# Editing a nanobody against a bacterial PKD-like domain

The target is a Bacteroidetes PKD-like domain-containing protein from a Bacteroidales bacterium: MKKTVWLLSIWILLGLNFSCSKADEEPGEKFLFHSLISEKDLIMAGEQTKITADVTGGNPTYTWSADAGRLDPADKPFQVIFSAGECELGIRKVTCKVTSSNQSETKDVLITVYD

The starting binder is a 126-residue nanobody: QVQLQESGGGLVQAGGSLTLSCAVSGLTSSDYIMGWFRQAPGKEREFVAAIIEIVDVTYYTDSVKGRFTISRDNAKNTVFLQMNSLKPEDTAVYYCAAARLSYVTNVGNSGSYEYWGQGTQVTVSS

Numbering runs sequentially along each chain, without an antibody scheme. All structures and binding effects here are computed, not measured.

The site combines the target's charged E39–K40–D41 loop with strand residues including L42, T112 and Y114. The nanobody's CDR3 pairs backbone to backbone with target D41 and L42, while CDR2 covers G90, I91 and T112. Both loops reach target Y114.

Each design edits the baseline, the best sequence so far.

## L101F/S102K

Is L101F/S102K a predicted upgrade or downgrade for binding? A downgrade. Binder L101 rests against target Y114 and hydrogen-bonds to it through the backbone, while S102 only grazes it. The variant has no reliable pose; perhaps one of the larger side chains crowds this corner.

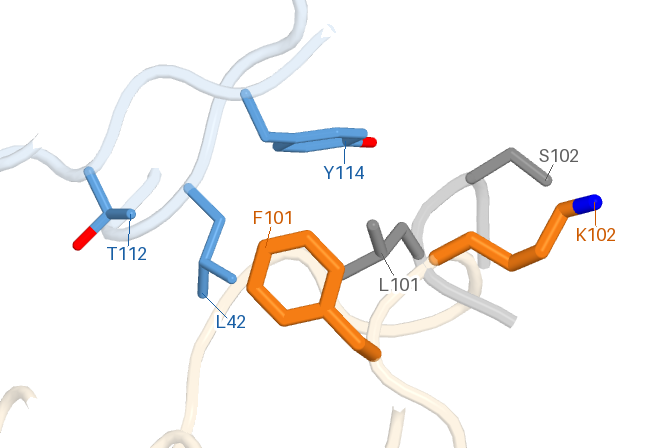
L101F/S102K near target L42, T112 and Y114, with old side chains gray, new ones orange and target residues blue. In every panel, a dashed line is a polar contact in that particular model; a bond that most other predictions lack is treated as absent in the text.

## V57I

Is V57I likely to strengthen binding? No, it is predicted to weaken it. In CDR2, V57 nestles against target G90, I91 and T112. Isoleucine adds just one carbon, yet the binder's placement becomes uncertain, suggesting little spare room.

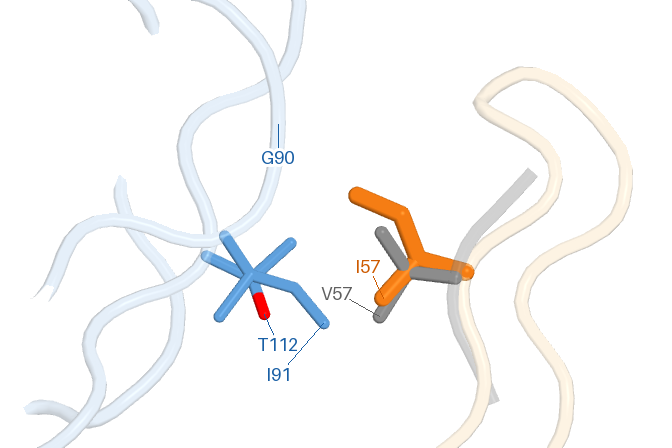
V57I beside target G90, I91 and T112.

## S102D/V107E

Does S102D/V107E hold the target more firmly than the baseline does? No, less firmly, the prediction says. In CDR3, S102 skims target Y114, and the V107 backbone hydrogen-bonds to target D41. No convincing pose emerges with the two acids, which an already acidic site may repel.

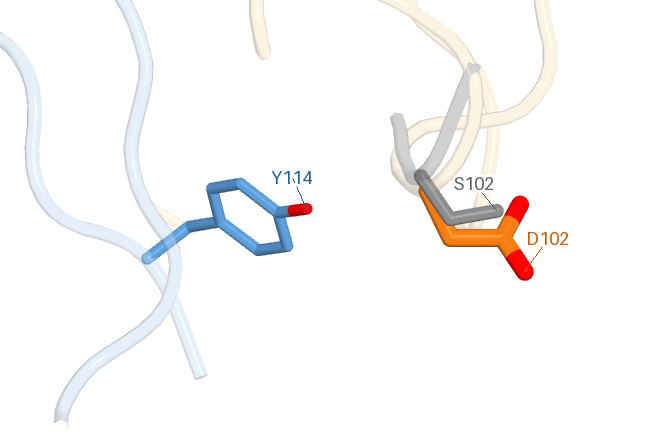
S102D overlaid on the baseline pose, near target Y114.

## I33W/T105V/V107I

Is I33W/T105V/V107I an improvement? No, it's a predicted step backward. I33 in CDR1 brushes target L42, while binder T105 lies against target K40 and, like V107, makes backbone hydrogen bonds. The variant cannot be placed reliably. Bulky tryptophan is a suspect, but the edits can't be separated.

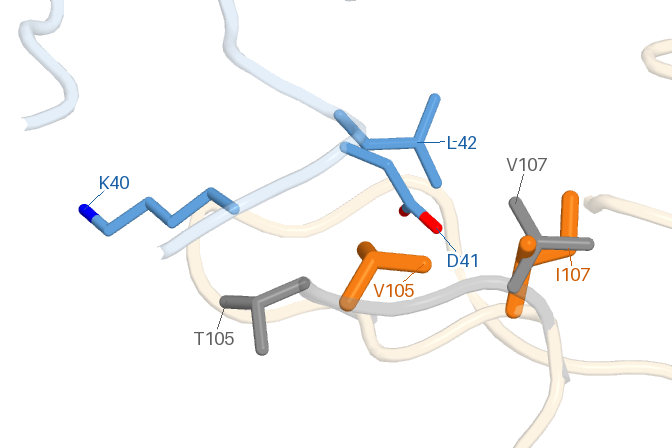
T105V/V107I overlaid on the baseline pose, with target K40, D41 and L42.

## I52V/V104I/V107Y

Upgrade or downgrade for I52V/V104I/V107Y? Neither; it's a predicted sideways move, so the starting baseline stays. Binder Y107 keeps the backbone bond to target D41 and adds packing there. However, positions 52 and 104 loosen against target L42, and binder Y59 loses its bond to the D41 backbone. Gains and losses plausibly cancel.

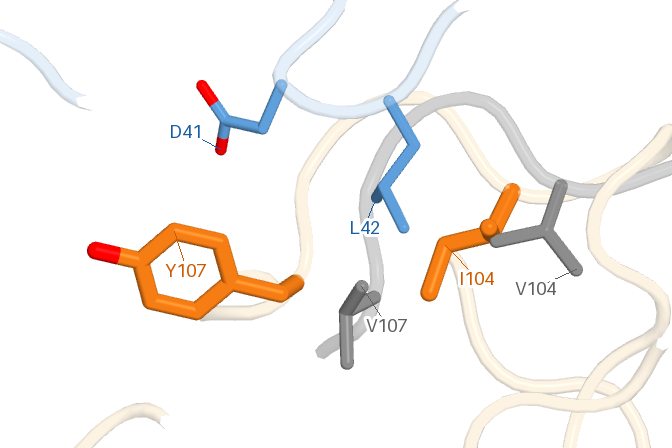
V104I/V107Y beside target D41 and L42.

## T105H

Is T105H expected to strengthen binding? Yes, and it joins the baseline. Like threonine, histidine lies against target K40 and keeps the backbone pairing with D41 and L42. Elsewhere, binder S102 gains a backbone hydrogen bond to target Y114, while N106 stops packing against D41. The benefit may come from CDR3 settling differently.

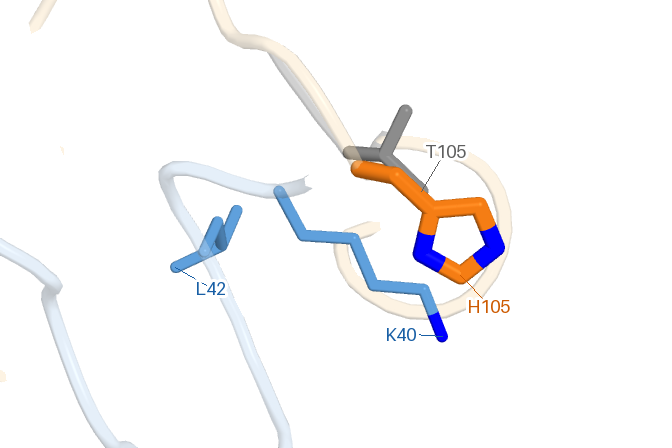
T105H with target K40 and L42.

## V55I

Does V55I give a firmer predicted grip? No, about as firm, and it isn't kept. Either side chain at this CDR2 position meets target Y114. The pose shifts, costing binder V57 its contact with target T112 and S102 its bond to Y114, so the extra bulk seems merely tolerated.

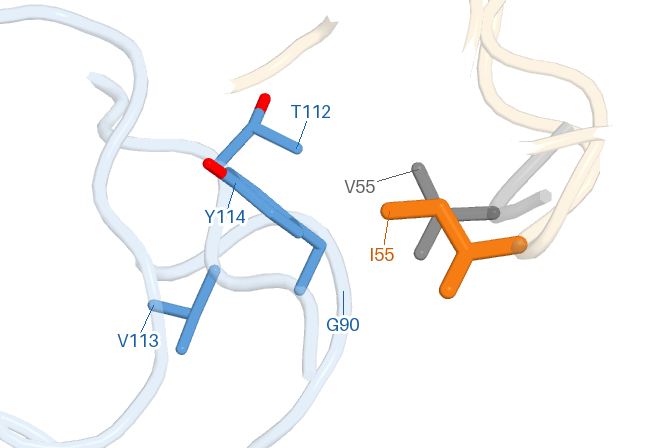
V55I with target G90, T112, V113 and Y114.

## H105D/V107N

Does H105D/V107N improve on the baseline? No, it's a large predicted step backward. Binder H105 and V107 sit against target K40 and D41, and replacing them leaves no dependable pose. Aspartate might look like a partner for K40, but the flanking E39 and D41 could repel it. Losing valine's nonpolar contact may also hurt.

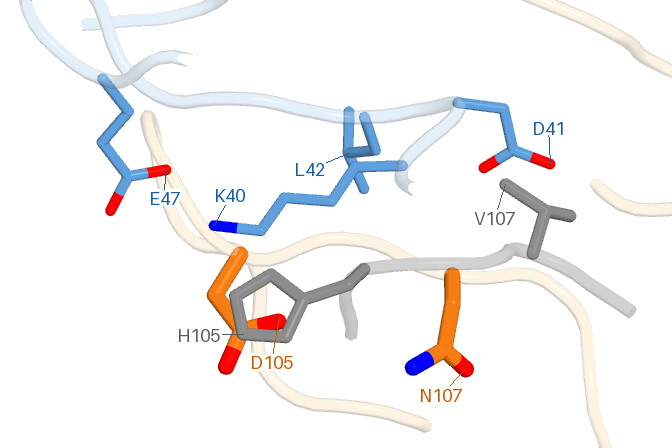
H105D/V107N overlaid on the baseline pose, with target K40, D41, L42 and E47.

## Y59R/L101I/H105R

Is Y59R/L101I/H105R an upgrade or a downgrade? A large predicted upgrade, and all three edits carry forward.

In CDR2, R59 gives up tyrosine's hydrogen bonds to target D41 and T112 and only brushes the surface. In CDR3, I101 loses a backbone bond to target Y114 but now packs against both L42 and Y114, while R105 preserves histidine's contacts. Nearby, binder I52 moves from target L42 to T112, V57 and N106 gain packing, and S102 loses its bond. Added positive charge may suit the acidic site, though this design alone credits no single edit.

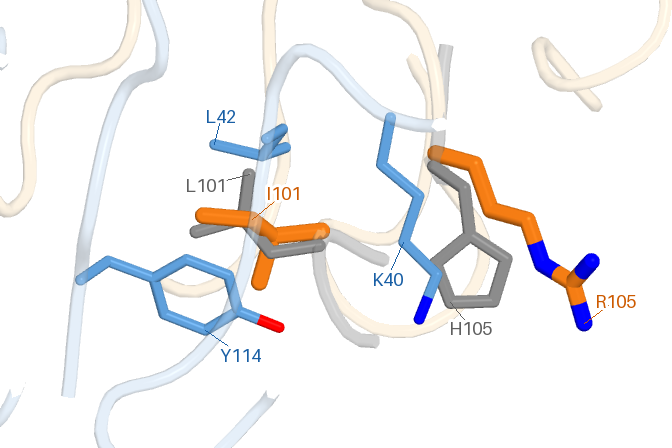
L101I/H105R with target K40, L42 and Y114.

## R59Y

Is the reversal R59Y likely to strengthen binding? No, predicted binding weakens sharply, and the pose becomes uncertain. This isolates binder R59 as important in the current baseline. Its light contacts with target D41, L110 and T112 don't explain such a large effect; longer-range attraction to D41 might.

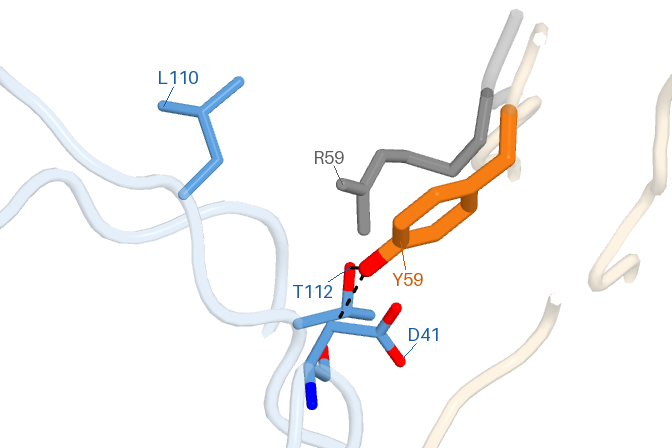
R59Y near target D41, L110 and T112.

## R59Y/V107I

Does R59Y/V107I leave the target bound more firmly? No, far less firmly in the prediction. Binder I107 reproduces valine's contacts with target D41 and L42, while Y59 grazes D41 without recovering its original hydrogen bonds. Given the result for R59Y alone, losing arginine is the likelier cause.

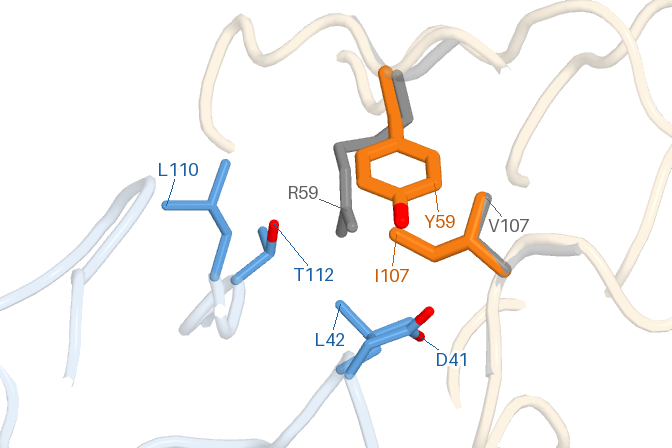
R59Y/V107I with target D41, L42, L110 and T112.

## R59Y/I101V/S102V

Is R59Y/I101V/S102V an improvement? No, it's a major predicted setback, with no trustworthy pose. The edits shorten binder I101, which spans target L42 and Y114, and replace the lightly touching S102. Losing R59 could account for the drop by itself, so the valines' effects remain unclear.

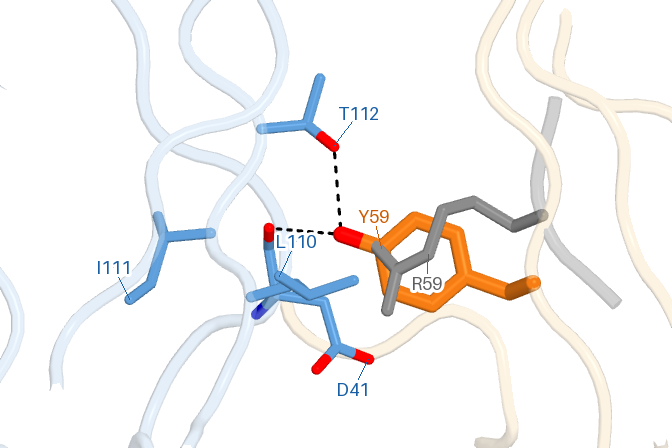
R59Y with target D41, L110, I111 and T112.

## V107P

Is V107P an upgrade or a downgrade? A steep predicted downgrade. Binder V107 packs against target D41 and L42 and bonds to D41 through its backbone; with proline, the placement is unresolved. Proline lacks a backbone NH and restricts loop shape, either of which could disrupt that arrangement.

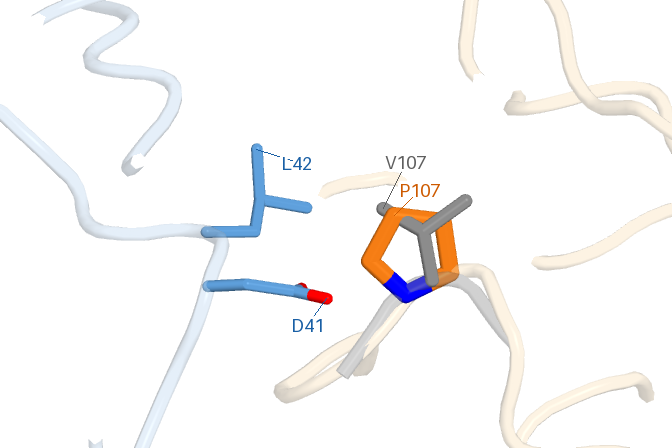
V107P overlaid on the baseline pose, beside target D41 and L42.

## V55E/V57W/R105K

Should we expect V55E/V57W/R105K to strengthen binding? No, it is predicted to weaken it greatly, and no reliable pose remains. Binder V55E puts a charge where valine meets target Y114, and V57W adds bulk where even isoleucine fares poorly. R105K, beside target K40, looks milder, but its share is unknown.

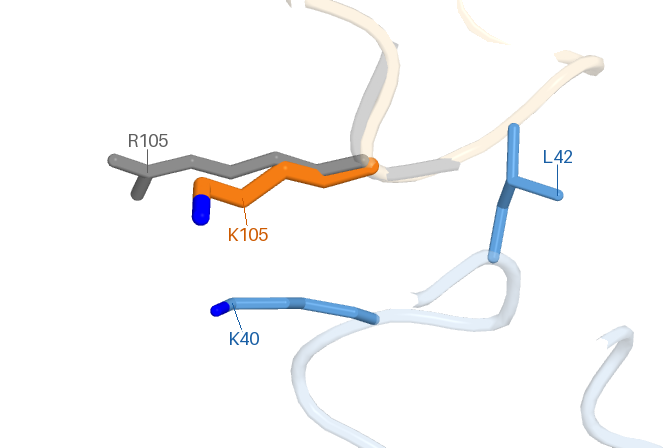
R105K overlaid on the baseline pose, with target K40 and L42.

## R105Q/N106L

Does R105Q/N106L hold the target more firmly? Yes, predicted binding is firmer, and both edits are kept. Binder Q105 retains the contact with target K40 and the backbone pairing, so positive charge seems dispensable here. L106 trades asparagine's hydrogen bonds to the target's E39 and D41 backbone for packing across E39, K40 and D41. Leucine may suit the carbon portions of these charged residues, though neither edit is tested alone.

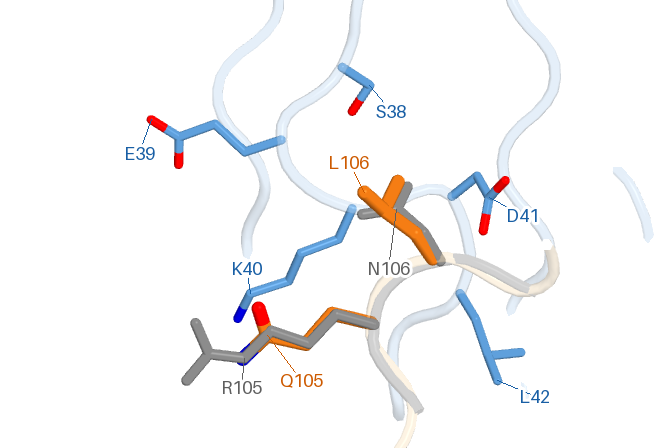
R105Q/N106L with target S38, E39, K40, D41 and L42.

## What this target wants from a binder

The best design, Y59R/L101I/T105Q/N106L, is predicted to bind far better than the start, with a confidently modelled interface: QVQLQESGGGLVQAGGSLTLSCAVSGLTSSDYIMGWFRQAPGKEREFVAAIIEIVDVTRYTDSVKGRFTISRDNAKNTVFLQMNSLKPEDTAVYYCAAARISYVQLVGNSGSYEYWGQGTQVTVSS

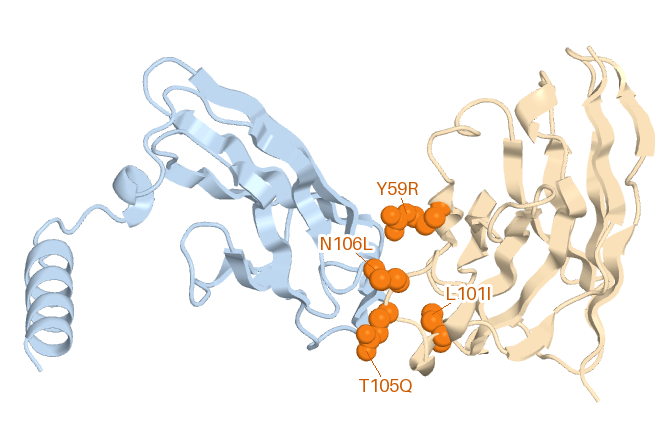
The final complex, with the target pale blue, the binder pale orange and side chains that differ from the start as orange spheres.

In CDR2, the predictions favor arginine over tyrosine at 59, where it ends up against target L110 and hydrogen-bonded to T112. They also favor compact nonpolar residues: valine at 57 against target G90, I91 and T112, and valine or isoleucine at 55 against Y114.

In CDR3, they favor intact backbone bonds from 105 and 107 to the target's D41–L42 stretch. Around these, the best design places aliphatic I101, V104 and V107 over target L42, with L106 along the charged loop. Position 105 accommodates histidine, arginine or glutamine against target K40.

The predictions argue against extra bulk at 57 and proline at 107. Every design that adds an acidic residue also does worse, although each carries other edits too.